# Interface mutations in an antibody Fv designed against the toxin RelE

The site on the Bacteroidota toxin RelE posed a mixed chemical problem. Along a largely helical surface, aromatic and aliphatic side chains lay among lysines, carboxylates and glutamines, so a binder had to cover nonpolar patches without leaving the neighbouring polar groups unpaired. All structures and binding outcomes described here were computed, not measured.

Target sequence: MVREIIFFETHFIEFYQKQNAKVKGKIQYVFELLKQVDRVPEKFLKHLTGSNGLYEIRIDYQSNIYRIFCCFDQGKLVVLFNGFQKKT

Starting Fv: VH: QITLKESGPTLVKPTQTLTLTCSFSGFSLTTKRLGVGWIRQPPGKALEWLALIYSTGSKYHTTSLKTRLTISKDTSKNQVVLTMTNMDPVDTATYYCARNIITEIGNSYVLDIWGQGTTVTVSS VL: ELVLTQPPSVSAAPGQKVTISCSGSSSEFEDGYASWYQQLPGTAPKLLIYDNDERPSGIPDRFSGSKSGTSATLGITGLQTGDEADYYCGTLDPDSPEHVFGGGTELTVL

Computed backbone of the complex, before any changes:
Amino acid sequence: MVREIIFFETHFIEFYQKQNAKVKGKIQYVFELLKQVDRVPEKFLKHLTGSNGLYEIRIDYQSNIYRIFCCFDQGKLVVLFNGFQKKT
Amino acid sequence: QITLKESGPTLVKPTQTLTLTCSFSGFSLTTKRLGVGWIRQPPGKALEWLALIYSTGSKYHTTSLKTRLTISKDTSKNQVVLTMTNMDPVDTATYYCARNIITEIGNSYVLDIWGQGTTVTVSS
Amino acid sequence: ELVLTQPPSVSAAPGQKVTISCSGSSSEFEDGYASWYQQLPGTAPKLLIYDNDERPSGIPDRFSGSKSGTSATLGITGLQTGDEADYYCGTLDPDSPEHVFGGGTELTVL
């Protein structure tokens, strides 16, 4: 059974639509893993220590770091909002 | 035993649309970590990946041919269909379908079982 | 876009060892996984190595793989005339995401 991904309001979708094709592709790659794999590598999905069930989807592209915040609700992955782009 | 077999026309005229069907057995596209992809190989040349559909329904196409390719599945028939529009003599190749898996250890993507291939010639 | 580069040909005598290199054009390949495919003359490709160094069931241990940085290597020991084939490295480029193959290496056993 594949994992369902749902989006809270429009926060992530608005962020996604602003990204270039390469970043969109990386997001698609990580989301495909999240749909199909029970234990996603920590480099892509990390539990935020001290949070009550908050997770961070992590995507590195060139010098930019993308963080996408999410949680699990009844086996579904709920994407909450975009994280911040960190310049190196 | 897992098998895949390509079927479709062997001769197509320029500008026509090619439709190829991959019929497979021994697995189902209702199982996670599974997909079916299409790869072609022009005579004497390298392999070129074309498209892929996963059990999730997610579809991916090579960027250079994205506007010409459509991929779909019929899970009840164990079939995947590739359509390629506006065929040209440079599209003459052997077309393979292959099972894609996401590996358990590396979570990487590989084409583990291939069909025998079907040769498609594009000529006037 | 990620390009995988292989030597066009290699050769060695029966019983010898050969290696085939696969170099990625970008740092994306450093964190990626390499696969290797064997294509015997007139046949479909067959998966030989996955996850850099894993062998599918039925592949003899004289075939081996490794990867370091942006370079992957296929090793073949105890060469046999039946090993004459084209060998392709492959990976998934996460940027699109797309499967990418190298240009292929023709192995001749002399």

Binder residues carry the prefix H: (heavy chain) or L: (light chain), and RelE residues carry none. Numbering is sequential along each chain and follows no antibody scheme. Each trial was built on and compared with the baseline, the best design up to that point.

## Trial 1: H:Ser58→Asn

Relative to the baseline, H:Ser58→Asn made the predicted interaction far weaker. The serine, in CDR-H2, had hydrogen-bonded to Glu32 on the target helix, and the variant could not be placed reliably on RelE. Asparagine can also donate hydrogen bonds, so the position probably depended on the small size or geometry of serine.

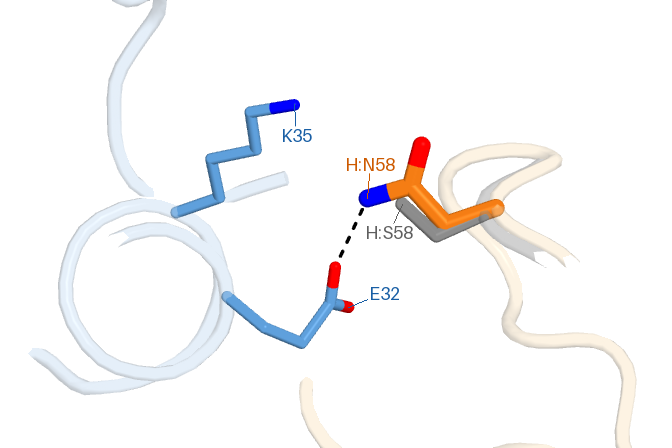
H:Ser58→Asn is shown with the old side chain in gray, the new one in orange, and target residues Glu32 and Lys35 in blue. These views use one predicted model apiece and draw its polar contacts as dashes; the text goes by what most predictions agree on, which may be fewer bonds.

## Trial 2: H:Lys32→Trp + H:Tyr109→Trp

With H:Lys32→Trp + H:Tyr109→Trp, modelled target engagement was greatly reduced. H:Lys32 had formed a salt bridge with Asp38 and rested against Val2, while H:Tyr109 had covered Tyr29 and Leu33. No dependable binding mode emerged, and either lost charge or added bulk could have been responsible.

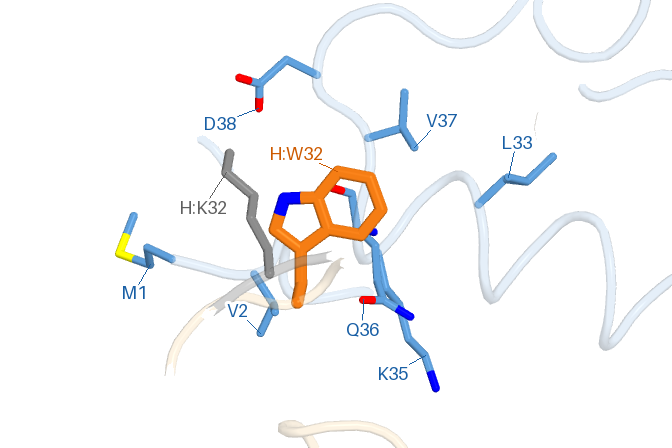
H:Lys32→Trp is overlaid on the baseline pose near Val2, Gln36 and Asp38.

## Trial 3: L:Glu28→Asp

For the L:Glu28→Asp variant, predicted binding persisted essentially unchanged, and the baseline was kept. The shorter CDR-L1 side chain retained the salt bridge with Lys26, whose flexibility probably absorbed the difference in reach.

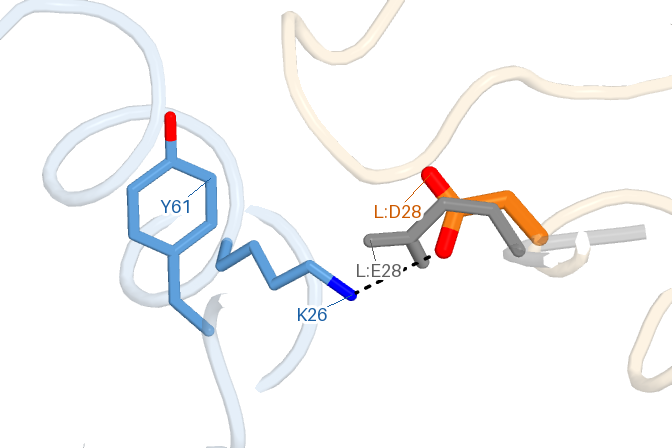
L:Glu28→Asp is shown with Lys26 and Tyr61.

## Trial 4: H:Arg33→Thr + H:Thr56→Arg + H:Asn107→Met

The variant H:Arg33→Thr + H:Thr56→Arg + H:Asn107→Met gave a large loss of predicted affinity. H:Arg33 had made a backbone hydrogen bond to Gln36 and lain against Val37, H:Thr56 had hydrogen-bonded to Glu32, and H:Asn107 had only grazed the target. Arginine may have been too large to replace the threonine, but no reliable structure was available to test this.

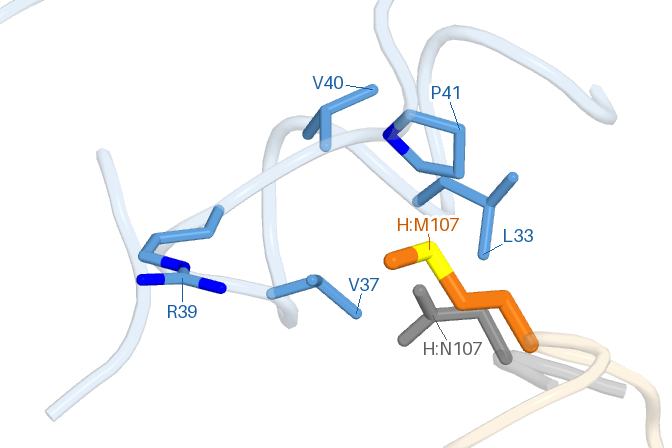
H:Asn107→Met is overlaid on the baseline pose near Leu33, Val37 and Pro41.

## Trial 5: H:Lys32→Val + H:Arg33→Ser + L:Asp95→Glu

Upon H:Lys32→Val + H:Arg33→Ser + L:Asp95→Glu, the complex was predicted to form far less readily, and its geometry became uncertain. Valine could not pair with Asp38, and serine offered little surface to Val37. Glutamate could in principle have preserved the L:Asp95 salt bridge with Lys26, making the CDR-H1 mutations the likelier cause.

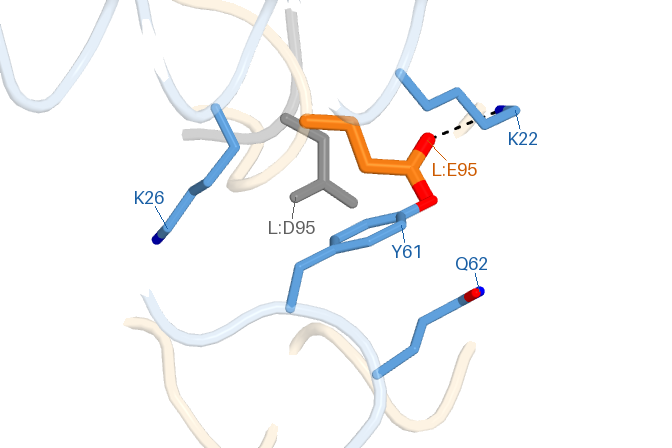
L:Asp95→Glu is shown with Lys22, Lys26 and Tyr61.

## Trial 6: H:Arg33→Gln + H:Tyr54→Asn + L:Ser96→His

Together, H:Arg33→Gln + H:Tyr54→Asn + L:Ser96→His made the computed interaction much weaker than the baseline's. H:Tyr54 had leaned on Glu32 and Gln36, whereas L:Ser96 had scarcely reached Gly25. Smaller amides at the heavy-chain positions may have covered the helix less well, although no trustworthy pose was obtained.

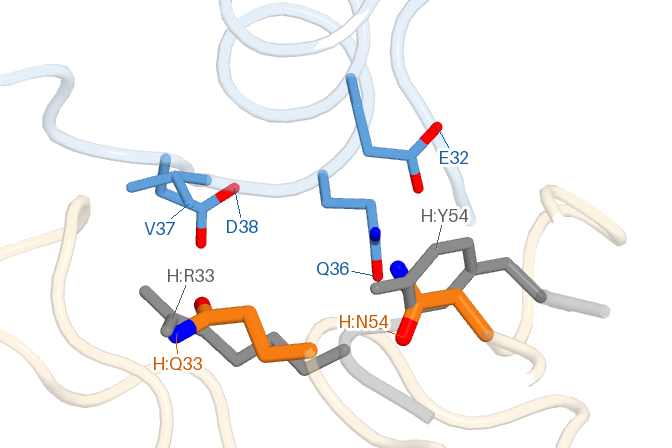
H:Arg33→Gln + H:Tyr54→Asn is shown with Glu32, Gln36 and Val37.

## Trial 7: H:Leu34→Gly + L:Glu28→Asp + L:Asp31→Glu

The effect of H:Leu34→Gly + L:Glu28→Asp + L:Asp31→Glu was a sharp reduction in predicted engagement, with no well-defined complex. The contacts did not explain this: H:Leu34 and L:Asp31 had merely brushed Gln36 and Lys43, respectively, and L:Glu28→Asp alone had been neutral. Glycine may have loosened CDR-H1.

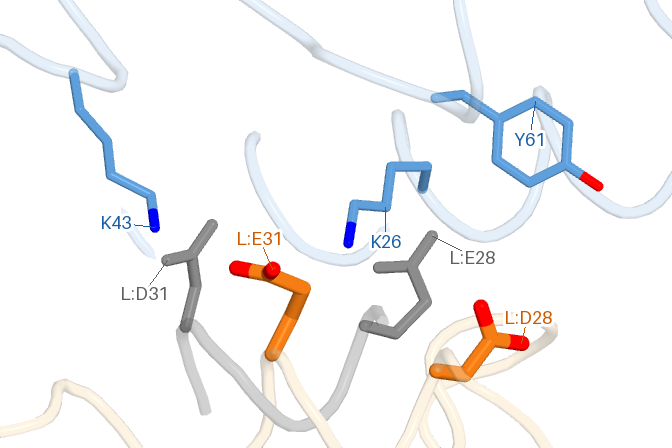
L:Glu28→Asp + L:Asp31→Glu is shown with Lys26, Lys43 and Tyr61.

## Trial 8: H:Tyr54→His + H:Tyr60→Arg + L:Asp31→Trp

For H:Tyr54→His + H:Tyr60→Arg + L:Asp31→Trp, binding was expected to deteriorate severely. The mutations replaced the CDR-H2 tyrosines around Glu32, of which H:Tyr60 had supplied a hydrogen bond, and removed a negative charge near Lys43. The variant lacked a credible pose, and the individual effects could not be separated.

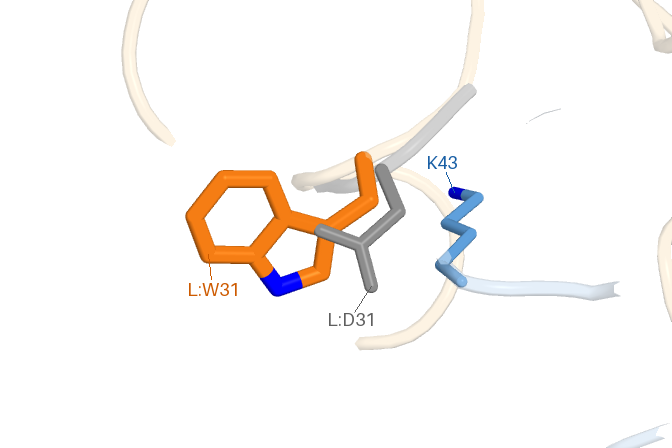
L:Asp31→Trp is overlaid on the baseline pose near Lys43.

## Trial 9: H:Tyr54→Leu + L:Pro97→Asn

The variant H:Tyr54→Leu + L:Pro97→Asn gained predicted affinity and became the baseline. Leucine maintained contact with Glu32 but not Gln36. In CDR-L3, proline had sat against Gly25 and Tyr29; asparagine kept the Tyr29 contact and hydrogen-bonded to the Gly25 backbone, which is accessible because glycine has no side chain.

Elsewhere, H:Asn107 gained a backbone hydrogen bond to Tyr29, and H:Thr56 settled against Glu32. The bond from H:Tyr60 to Glu32 disappeared, as did the packing of H:Ile102 on Gln36 and L:Pro94 on Tyr29. The new contacts apparently outweighed these losses, but neither mutation could be credited alone.

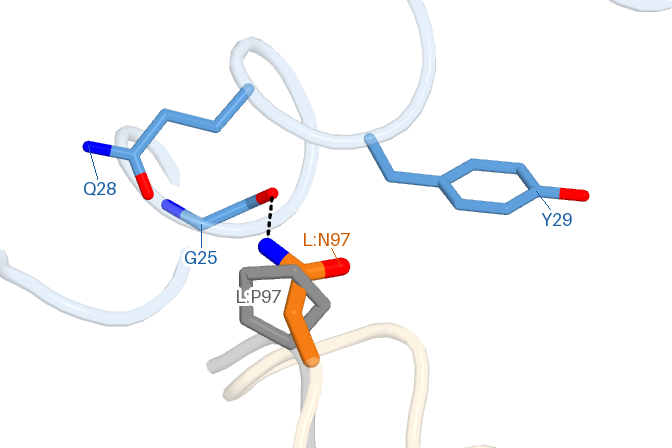
L:Pro97→Asn is shown with Gly25, Gln28 and Tyr29.

## Trial 10: H:Leu34→Tyr + H:Tyr60→Arg

Upon H:Leu34→Tyr + H:Tyr60→Arg, the modelled complex formed much less readily and had no reliable arrangement. The original residues had only skimmed Gln36 and Glu32, respectively, so direct contacts offered little explanation. Either may have supported the shape of its loop.

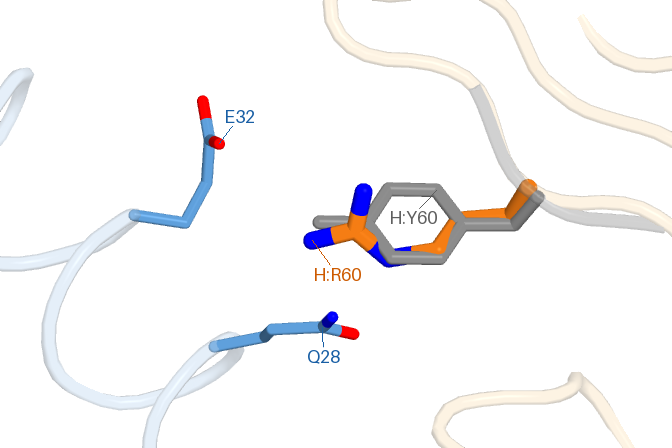
H:Tyr60→Arg is overlaid on the baseline pose near Gln28 and Glu32.

## Trial 11: H:Lys32→Tyr + H:Ser55→Asp + L:Leu92→Tyr

Relative to the baseline, H:Lys32→Tyr + H:Ser55→Asp + L:Leu92→Tyr greatly weakened the predicted interaction and left the pose unresolved. H:Lys32 had engaged Met1 and Asp38, H:Ser55 had hydrogen-bonded to Gln36, and L:Leu92 had contacted Tyr29. Removing a cation and adding an anion plausibly disfavored a surface bearing Glu32 and Asp38.

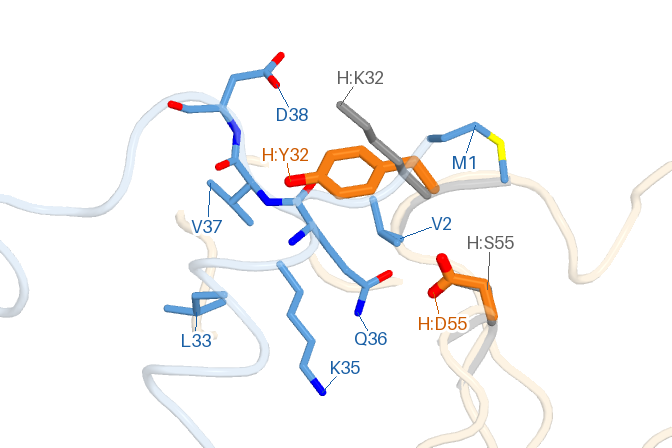
H:Lys32→Tyr + H:Ser55→Asp is overlaid on the baseline pose near Met1, Gln36 and Asp38.

## Trial 12: H:Arg33→Gly + H:Thr56→Arg

With H:Arg33→Gly + H:Thr56→Arg, computed engagement fell far below the baseline, and no convincing complex remained. Glycine removed the side chain beside Val37. H:Thr56 had bonded to Glu32 while nestled among Val2, Lys35 and Gln36, where a long cation might have met both crowding and repulsion.

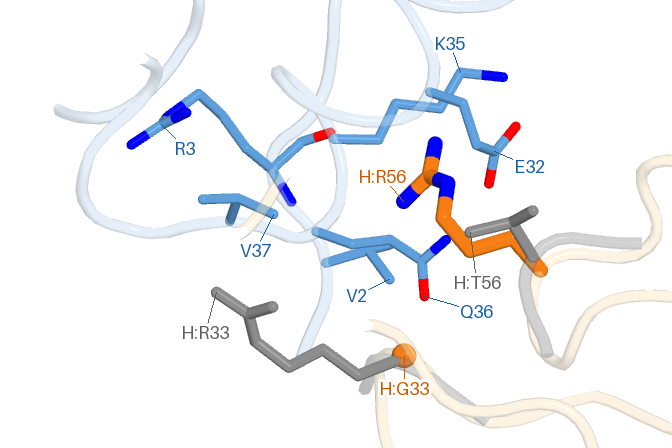
H:Arg33→Gly + H:Thr56→Arg is overlaid on the baseline pose near Glu32, Lys35, Gln36 and Val37.

## Trial 13: L:Asp95→Phe

For the L:Asp95→Phe variant, predicted binding improved greatly, and the mutation was carried forward. Aspartate had touched Lys22 and formed a salt bridge with Lys26. Phenylalanine instead packed against Lys22, Lys26 and Tyr61, while neighbouring L:Pro94 gained a backbone-to-backbone hydrogen bond with Lys26 and returned to Tyr29. The lysine methylenes and the tyrosine ring probably formed a nonpolar patch that was worth more than the ion pair.

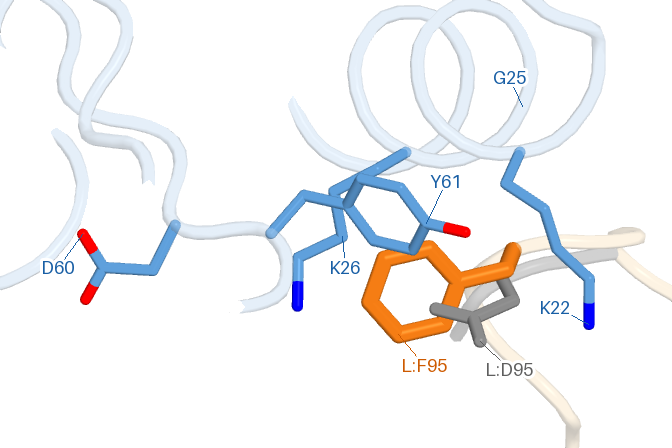
L:Asp95→Phe is shown with Lys22, Lys26 and Tyr61.

## Trial 14: H:Lys32→Arg + H:Gly106→Ala + L:Leu92→Phe

The variant H:Lys32→Arg + H:Gly106→Ala + L:Leu92→Phe brought a gain in predicted affinity and replaced the baseline. Arginine preserved the Asp38 salt bridge, contacted Val2 in place of Met1, and hydrogen-bonded to the Gln36 backbone. L:Phe92 met Tyr29 as leucine had, and H:Ala106 made no persistent contact where glycine had grazed Tyr29. Both the guanidinium's extra donors and the aromatic ring may have helped, but neither was tested alone.

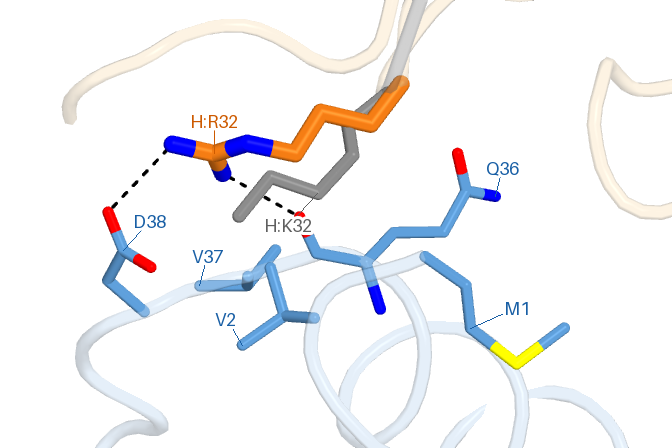
H:Lys32→Arg is shown with Val2, Gln36 and Asp38.

## Trial 15: L:Phe92→Leu + L:Asn97→Ile

Upon L:Phe92→Leu + L:Asn97→Ile, the complex was expected to form far less readily. Leucine still reached Tyr29, and isoleucine lay against Gln28 and Tyr29 but could not hydrogen-bond to Gly25. The backbone bonds from H:Asn107 to Tyr29 and L:Pro94 to Lys26 also vanished. Renewed contacts of H:Tyr60 with Glu32 and H:Thr56 with Lys35 did not compensate. Since earlier baselines had tolerated L:Leu92, replacing the asparagine was probably the larger cost.

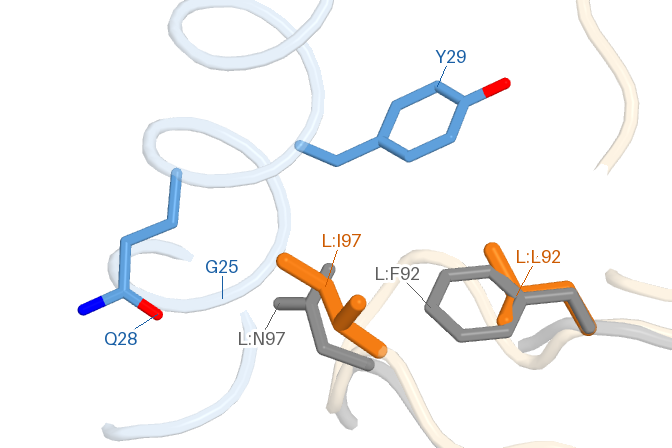
L:Phe92→Leu + L:Asn97→Ile is shown with Gly25, Gln28 and Tyr29.

## Trial 16: H:Leu54→Pro + L:Phe92→Tyr

H:Leu54→Pro + L:Phe92→Tyr left the predicted interaction about as strong as before, and the baseline was retained. Proline largely withdrew from Glu32, while tyrosine preserved the Tyr29 contact. New contacts of H:Arg32 with Met1 and H:Thr56 with Val2 may have offset the lost packing.

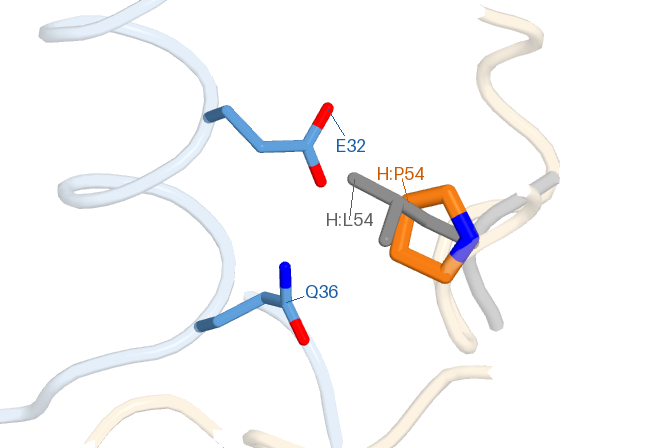
H:Leu54→Pro is shown with Glu32 and Gln36.

## The resulting design

The best design, from trial 14, carried H:Lys32→Arg + H:Tyr54→Leu + H:Gly106→Ala + L:Leu92→Phe + L:Asp95→Phe + L:Pro97→Asn. Its interface was modelled with confidence, and its predicted binding was far better than that of the starting Fv.

Final Fv: VH: QITLKESGPTLVKPTQTLTLTCSFSGFSLTTRRLGVGWIRQPPGKALEWLALILSTGSKYHTTSLKTRLTISKDTSKNQVVLTMTNMDPVDTATYYCARNIITEIANSYVLDIWGQGTTVTVSS VL: ELVLTQPPSVSAAPGQKVTISCSGSSSEFEDGYASWYQQLPGTAPKLLIYDNDERPSGIPDRFSGSKSGTSATLGITGLQTGDEADYYCGTFDPFSNEHVFGGGTELTVL

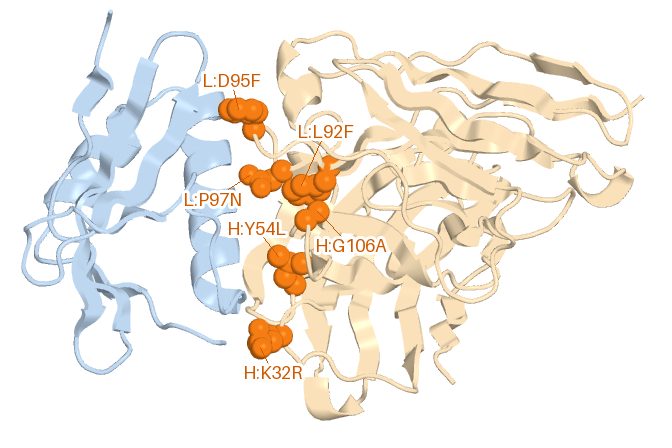
The whole complex is shown with RelE in pale blue, the Fv in pale orange, and side chains that differ from the start as orange spheres.

## What the predictions favored

Around Glu32 and Asp38, the predictions favored small hydroxyl groups and a well-placed cation. H:Thr56 and H:Ser58 bonded to Glu32, H:Ser55 and the H:Arg33 backbone to Gln36, and H:Arg32 paired with Asp38. Toward the other end of the helix, they favored an aromatic ring at L:95 against Lys22, Lys26 and Tyr61, and a hydrogen-bond donor at L:97 for the Gly25 backbone. Tyr29 was surrounded by H:Asn107, H:Tyr109, L:Pro94 and a phenylalanine or tyrosine at L:92. Some latitude existed at L:28, which accepted either acid, and at H:54, which needed no aromatic ring.

The clearest mutation to avoid was H:Ser58→Asn. On the weaker evidence of combined mutations, the predictions also disfavored an uncharged residue at H:32, replacement of H:Arg33 or H:Leu34, an acid at H:55, arginine at H:56 or H:60, and isoleucine in place of the donor at L:97.